# Nanobody variants against an excisionase family protein

The target was an excisionase family DNA binding protein from Nocardiopsaceae.

Target sequence: MSPQAASVSDPNELLKVSEVCRELRISRSTWDRMVRLNEAPRMKRMGGKRGEIRVRRRWLDEWLENNAG

Starting nanobody, numbered sequentially along its chain: EVQLVESGGGLVQPGGSLRLSCAASGFTFDEYYMSWVRQAPGKGLEWVATILAVLGITYYVDSVKGRFTISRDNAKKSLYLQMNSLRAEDTAVYYCARGYRRPPVTTGKFYFDHRGQGTLVTVSS

In silico complex, binder last:
Amino acid sequence: MSPQAASVSDPNELLKVSEVCRELRISRSTWDRMVRLNEAPRMKRMGGKRGEIRVRRRWLDEWLENNAG
Amino acid sequence: EVQLVESGGGLVQPGGSLRLSCAASGFTFDEYYMSWVRQAPGKGLEWVATILAVLGITYYVDSVKGRFTISRDNAKKSLYLQMNSLRAEDTAVYYCARGYRRPPVTTGKFYFDHRGQGTLVTVSS
């Protein structure tokens, strides 16, 4: 990672649940509890009801900003 | 039976600090978002702050941002409000309020189904 190039963020980037958990430093079980209690960032299930969960970078960033205050 | 018992209120000068506590019992504390709401004399209830259950994410009404800090200790089943830089307009009865197990998706409003009897905070010179 180059310090000069590392800060470019694509707000439409799709993150896997595992990537979100890594960034938030939480376990998958903590994520599942957040989802069950409706406290998780906005997310999208890809490809229907059984598809994989994805979180857009913009949604995670907005969730982090709103939680700061 | 759900019980919420607030304490820590009192008389304080402008610019002073107080820390409110709320002891919760009768429910699974760590599964509910929790709030402080207040009622100034002759006024309606005003939402002050909320803290979520899992990661402890916090929200504040604009008038208290930077001065008040909501926190919780799930092991002790306790909710707190640290109030700094108090102003006369902060004078109110403060209530500990239990939110729903699932906070609403819509922004801007938190709801509660139980509150305690309140603790009086008077900010006066």
């Amino acid at each position: 990672m180059s310090p000069q190039a590392a800060s470019v963020s694509d707000p439409n980037e799709l993150l896997k649940v595992s990537e979100v958990c890594r960034e938030l430093r939480i376990s998958r079980s903590t994520w599942d509890r957040m989802v069950r209690l409706n406290e998780a960032p906005r997310m999208k299930r890809m490809g229907g009801k059984r598809g994989e969960i994805r979180v857009r970078r913009r949604w995670l960033d907005e969730w982090l900003e709103n939680n700061a205050g | 039976e759900v019980q919420l018992v607030e304490s820590g209120g009192g008389l304080v000068q402008p610019g002073g600090s107080l820390r409110l506590s709320c002891a919760a019992s009768g429910f699974t504390f760590d599964e509910y978002y929790m709030s402080w709401v207040r009622q100034a004399p002759g006024k309606g209830l005003e939402w002050v702050a909320t803290i979520l259950a899992v990661l402890g994410i916090t929200y504040y009404v604009d008038s208290v941002k930077g001065r008040f800090t909501i926190s919780r200790d799930n092991a002790k089943k306790s909710l707190y409000l640290q109030m700094n830089s108090l102003r006369a307009e902060d004078t109110a009865v403060y209530y500990c309020a239990r939110g729903y197990r699932r906070p609403p998706v819509t922004t801007g409003k938190f709801y509660f189904d139980h509150r305690g009897q309140g603790t009086l905070v008077t900010v006066s010179s």

Nothing was measured in the laboratory; all structures and effects on binding were computed predictions.

## CDR2 and the neighbouring loops

The first trial, I57R, replaced a CDR2 isoleucine that lay against target Trp63 and Asn67. In predicted binding, the variant roughly matched the parent sequence (the best design so far) and was not kept. Arg57 still touched Trp63 and hydrogen-bonded to the target backbone at Trp63 and Asn66, while binder Pro103 lost its packing against target Asn38. Gains and losses may have cancelled.

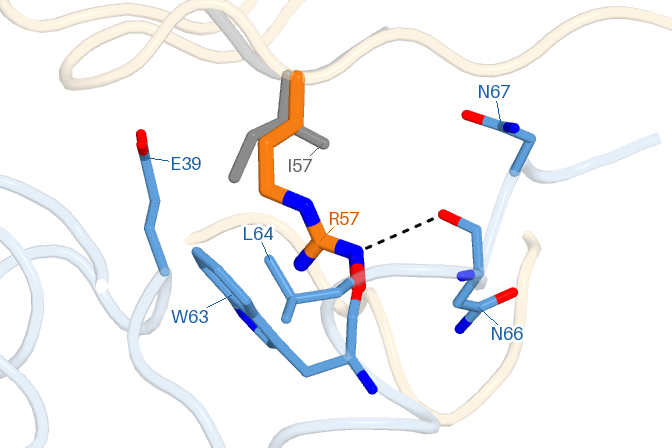
I57R near target Trp63, Asn66 and Asn67, with the old side chain gray, the new one orange and target residues blue. Throughout, dashed lines are the polar contacts of just the one model drawn; the discussion ignores those that don't recur across predictions.

Trial 2, V54Y, altered a CDR2 valine that rested on target Arg33 and Met34 and made a backbone hydrogen bond to Glu39. With tyrosine in place, predicted binding was far weaker than for the parent sequence. No reliable complex emerged; the ring was perhaps too bulky for this site.

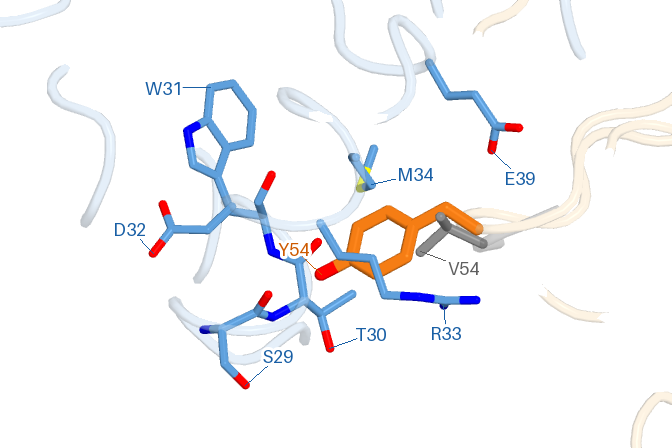
V54Y laid onto the earlier pose, near target Arg33, Met34 and Glu39.

In trial 3, L52H changed the CDR2 leucine that packed against target Glu39. The edit left the nanobody a weaker predicted binder. Its placement was uncertain, but a flat, polar ring may have been a poor substitute for leucine's aliphatic surface.

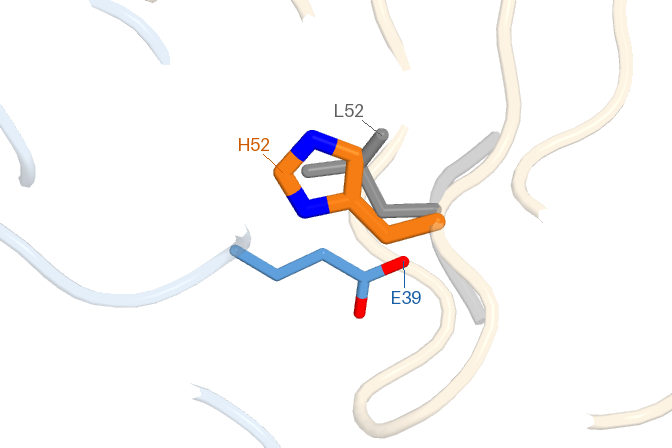
L52H beside target Glu39.

Trial 4 combined A53H/V54E/I57H/R102S. Binder Ala53 and Val54 had made backbone hydrogen bonds to target Glu39, Val54 and Ile57 had packed as described, and Arg102 had bonded to the backbone of target Arg36. As a result of these edits, much predicted affinity was lost. Without a dependable structure, no single edit could be blamed.

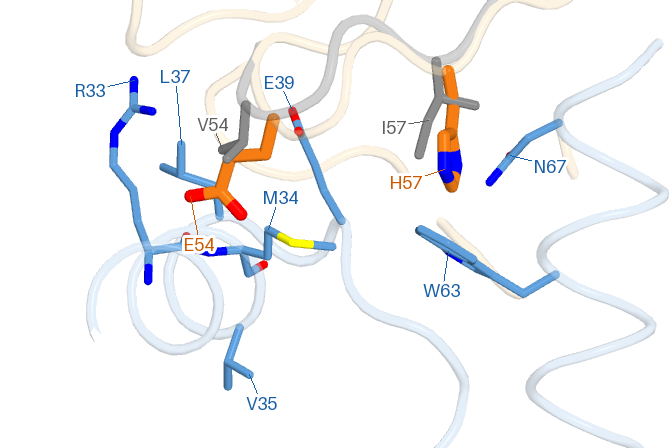
V54E and I57H laid onto the earlier pose, near target Arg33, Met34, Glu39, Trp63 and Asn67.

Trial 5 introduced D30E/L55M/R102W/V105T. The old residues had, respectively, formed a salt bridge and backbone hydrogen bond with target Arg33, leaned on Met34, bonded to the Arg36 backbone and grazed Asn38. Against the parent sequence, this variant ranked lower for predicted binding. Its contacts were unresolved, and the four effects could not be separated.

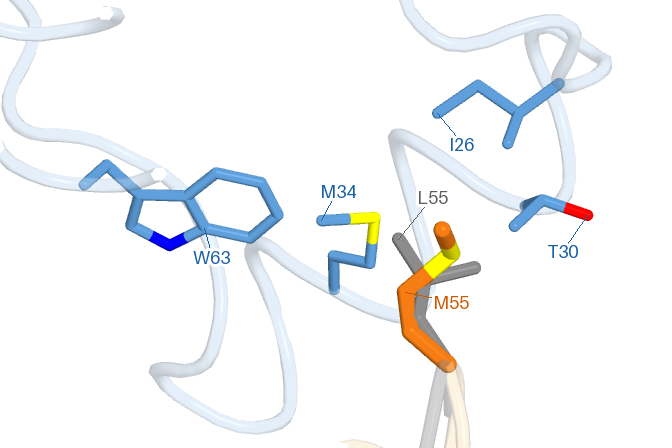
L55M among target Ile26, Thr30, Met34 and Trp63.

Trial 6, V54R, returned to the valine on target Arg33 and Met34. The variant was predicted to underperform the parent sequence by a wide margin. No trustworthy pose was found, although a long, positive side chain beside target Arg33 could have caused both crowding and repulsion.

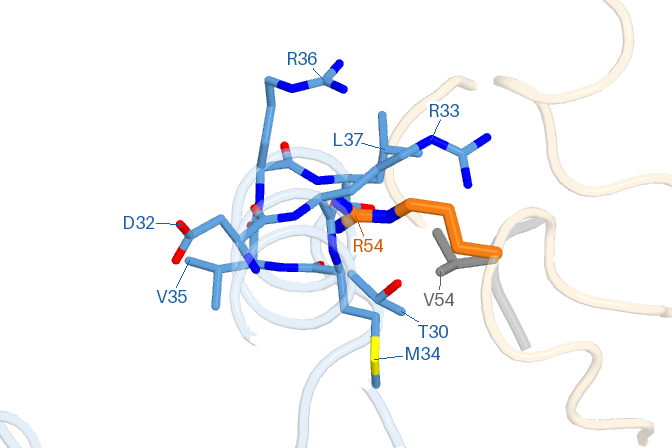
V54R laid onto the earlier pose, near target Arg33, Met34 and Leu37.

In trial 7, L55R replaced the CDR2 leucine lying on target Met34. With arginine there, modelled binding was much weaker than for the parent sequence. The complex was poorly defined; plausibly, a charge was costly to bury against this nonpolar surface.

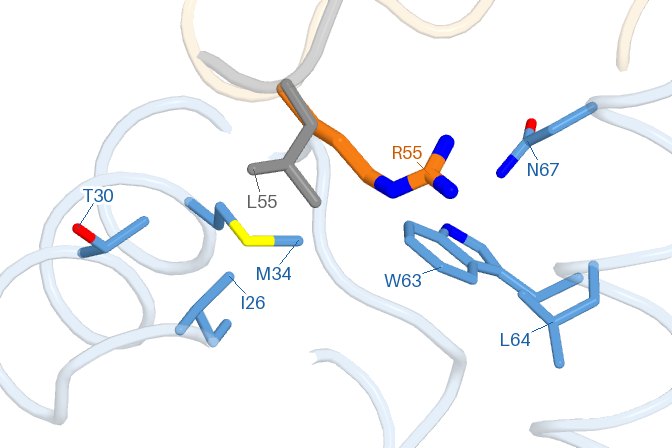
L55R laid onto the earlier pose, near target Ile26, Met34 and Trp63.

Trial 8, R101M, removed a CDR3 positive charge that sat near the similarly charged target Arg36. This left an about equally good predicted binder, and the parent sequence stood. Met101 found no consistent partner on the target, and the result suggested that any repulsion had cost little.

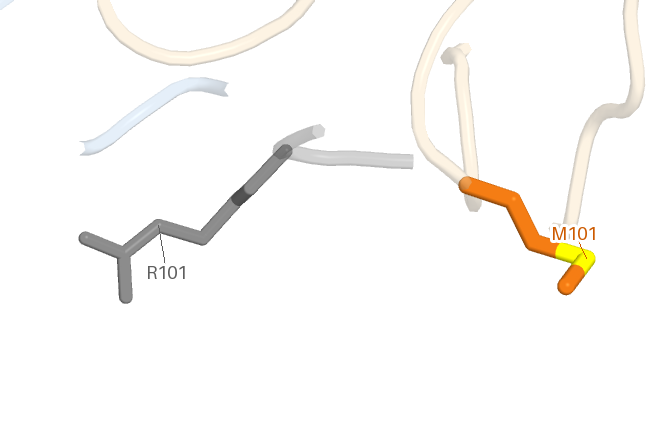
R101M with the old binder laid onto the new pose and no target residue close enough to draw.

Trial 9, V54L, added one carbon to the side chain resting on target Arg33 and Met34. As a result, predicted affinity fell sharply. The variant could not be placed with confidence. Because leucine is also hydrophobic, size or branching was the likelier problem.

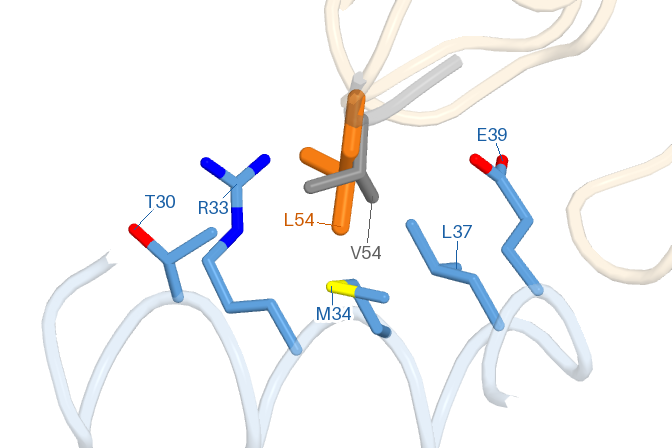
V54L near target Arg33, Met34, Leu37 and Glu39.

## CDR3 and CDR1 around target Leu37 and Asn38

Trial 10, P103Y, replaced a CDR3 proline that packed against target Asn38 and Glu39 and made a backbone hydrogen bond to Asn38. Compared with the parent sequence, the variant ranked higher for predicted binding and was carried forward. Tyr103 itself only brushed Asn38. However, binder Glu31 and Arg101 now packed against target Leu37, and Arg101 gained a backbone hydrogen bond to target Asn38. Removing proline's constraint may have let the loop settle differently.

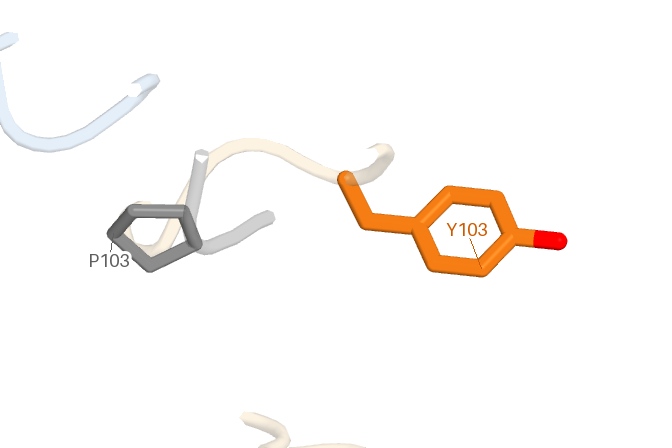
P103Y with the old binder laid onto the new pose and no target residue within drawing range.

In trial 11, Y33R changed a CDR1 tyrosine in marginal contact with target Glu39. The variant's predicted standing matched that of the parent sequence, which was retained. The new arginine formed a salt bridge with Glu39 and bonded to the target backbone at Leu37 and Asn38. Binder Arg101 lost its packing on Leu37, possibly offsetting these gains.

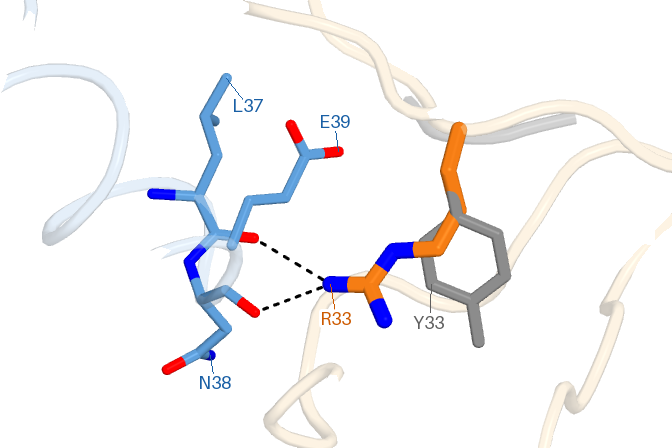
Y33R beside target Leu37, Asn38 and Glu39.

Trial 12, E31D, shortened a CDR1 acid that formed a salt bridge with target Arg36 and touched Leu37. With aspartate in place, expected binding was about the same, and the edit was set aside. Asp31 kept the Leu37 contact and paired with target Arg33 instead, apparently an even trade.

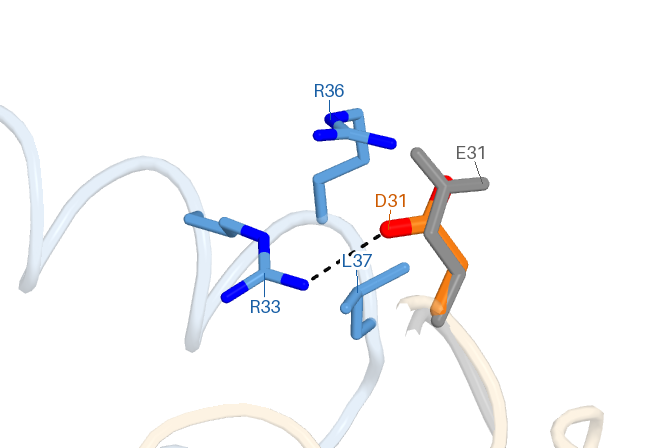
E31D near target Arg33, Arg36 and Leu37.

Trial 13, P104Q, replaced a CDR3 proline that scarcely reached target Asn38. It left the predicted strength of the binder essentially unchanged and was not adopted. Gln104 packed against Asn38 and bonded to the backbone of target Ala40, but binder Thr106 lost its packing on target Pro41, perhaps balancing the account.

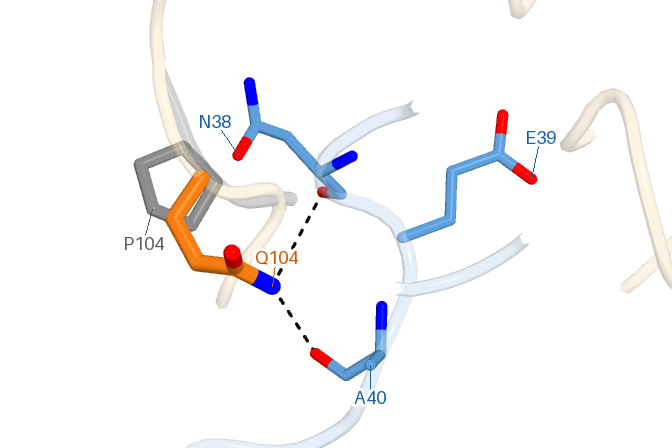
P104Q beside target Asn38, Glu39 and Ala40.

## The wider face, from target Arg33 to Asn67

Trial 14 combined E31D/I57R/T58V/T107H. Binder Glu31 had engaged target Arg36 and Leu37, and Ile57 had lain on target Trp63 and Asn67. Binder Thr58 had skimmed the target's last four residues, while Thr107 had no stable contact. Together, the edits brought a gain in predicted affinity, and all four entered the parent sequence.

Asp31 paired with target Arg33 and still touched Leu37. Arg57 preserved the old packing and added a hydrogen bond to the backbone of target Trp63. Val58 grazed target Asn67, and His107 had no steady partner. E31D and I57R had each been neutral alone, the latter in an earlier parent sequence, so the gain could not be assigned to one edit.

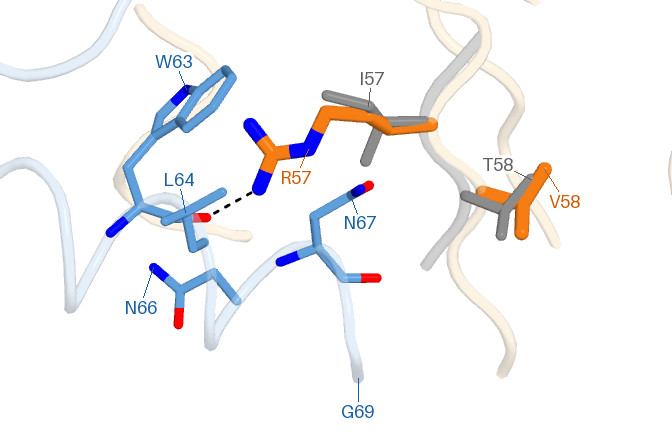
I57R and T58V near target Trp63, Asn66, Asn67 and Gly69.

Trial 15, V105A, trimmed a CDR3 valine that by now packed against target Glu39 and shared a backbone-to-backbone hydrogen bond with Asn38. The variant ranked about level with the parent sequence for predicted binding, so valine stayed. Ala105 kept the hydrogen bond but not the packing. Binder Thr106 shifted from target Pro41 to Glu39, binder Arg102 gained a backbone bond to Asn38, and binder Tyr59 lost its packing on target Asn67. Neighbours seemed to compensate for the smaller side chain.

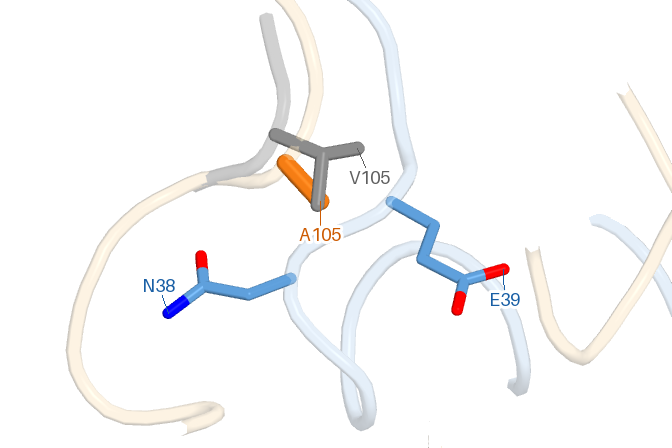
V105A beside target Asn38 and Glu39.

Trial 16 applied V54L to the current parent sequence, where the valine still sat on target Arg33 and Met34. The variant underperformed in predicted binding and was dropped. Leu54 kept those contacts and the backbone bond to target Glu39, and also reached Leu37. The contacts alone did not explain the loss, though a strained fit would agree with the other edits here.

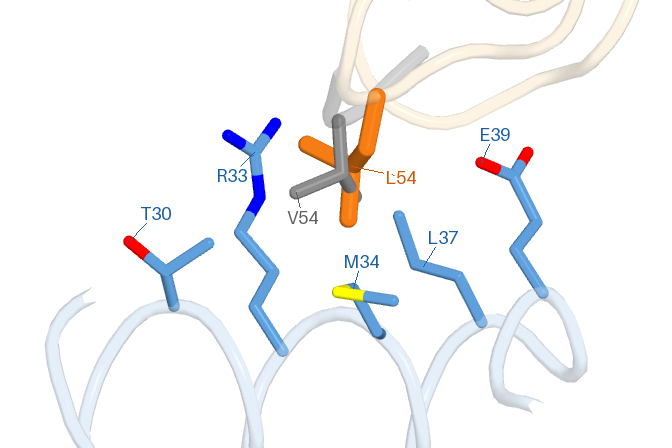
V54L among target Thr30, Arg33, Met34, Leu37 and Glu39.

In trial 17, T106W replaced a CDR3 threonine that lay on target Pro41 and made a backbone hydrogen bond to Asn66. With tryptophan in place, predicted binding was stronger than for the parent sequence, and the edit was kept. Trp106 covered target Pro41 and Arg42, and binder Pro104 gained packing against target Asn38. The broad ring probably outweighed the loss of the Asn66 bond and of binder Tyr59's packing on target Asn67.

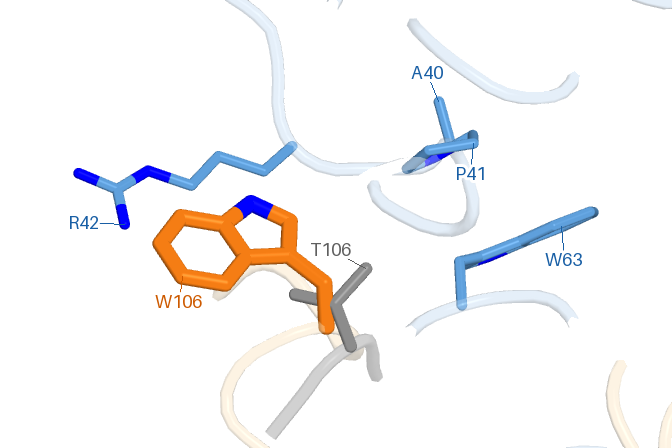
T106W near target Ala40, Pro41, Arg42 and Trp63.

Trial 18, W106R, exchanged that ring on target Pro41 and Arg42 for a positive side chain. This left a weaker predicted binder, so tryptophan remained. Arg106 still touched Arg42 but brought like charges together and no longer covered Pro41. Binder Pro104 and Val105 also lost their packing on target Asn38 and Glu39, respectively. Repulsion and looser packing probably both contributed.

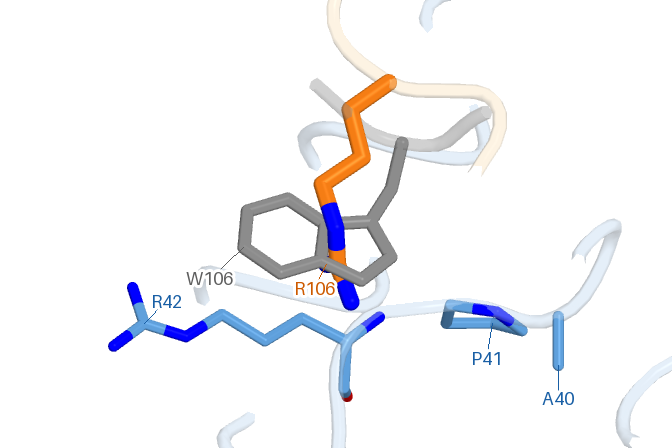
W106R beside target Ala40, Pro41 and Arg42.

Trial 19, V105Y, enlarged the valine that touched target Glu39 and bonded to the Asn38 backbone. As a result, a large amount of predicted affinity was lost. Tyr105 gave up both contacts and lay against target Trp63, while binder Arg57 gained a bond to the backbone of target Leu64. Since alanine had kept the Asn38 bond and been tolerated, the large ring may have pulled the loop out of register.

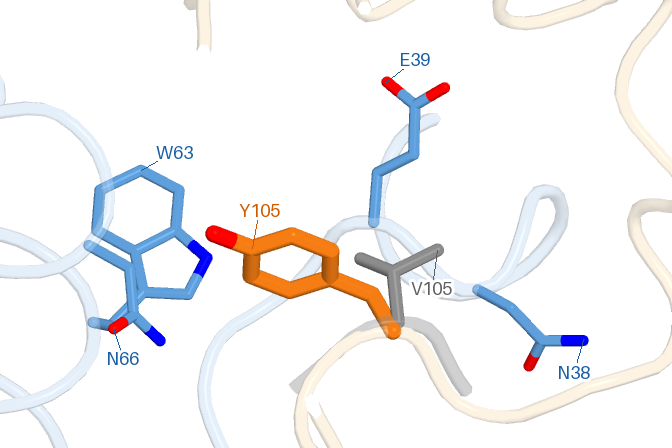
V105Y near target Asn38, Glu39, Trp63 and Asn66.

## The complete interface

The best design came from trial 17 and carried E31D/I57R/T58V/P103Y/T106W/T107H. It ranked far above the start for predicted binding, and its interface was modelled with moderate confidence.

Final sequence: EVQLVESGGGLVQPGGSLRLSCAASGFTFDDYYMSWVRQAPGKGLEWVATILAVLGRVYYVDSVKGRFTISRDNAKKSLYLQMNSLRAEDTAVYYCARGYRRYPVWHGKFYFDHRGQGTLVTVSS

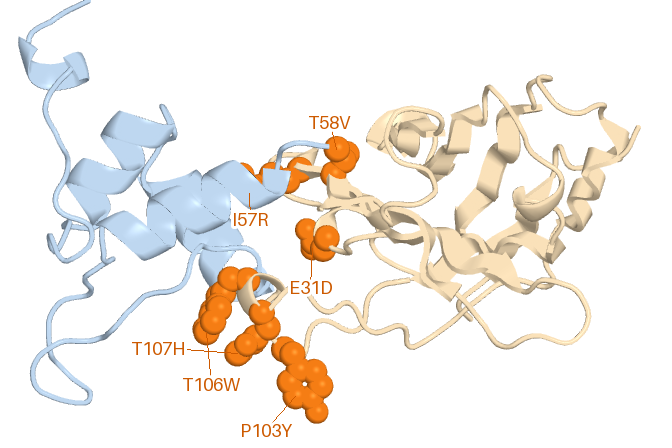
The final complex, with the target pale blue, the binder pale orange and side chains that differ from the start as orange spheres.

In CDR2, the predictions favored aliphatic side chains: Leu52 against target Glu39, Val54 on target Arg33 and Met34, and Leu55 on target Met34 and Trp63. Backbone hydrogen bonds from binder Ala53 and Val54 to Glu39 accompanied this packing. Binder position 57 accepted isoleucine or arginine, and position 31 accepted either acid opposite a target arginine.

In CDR3, they favored tyrosine over proline at 103, a small residue at 105 that preserved the backbone bond to target Asn38, and tryptophan at 106 across target Pro41 and Arg42. They disfavored every larger replacement tried for Val54, histidine at 52, arginine at 55 or 106, and tyrosine at 105. Extra polar contacts from binder positions 33, 57 or 104 brought no predicted advantage on their own.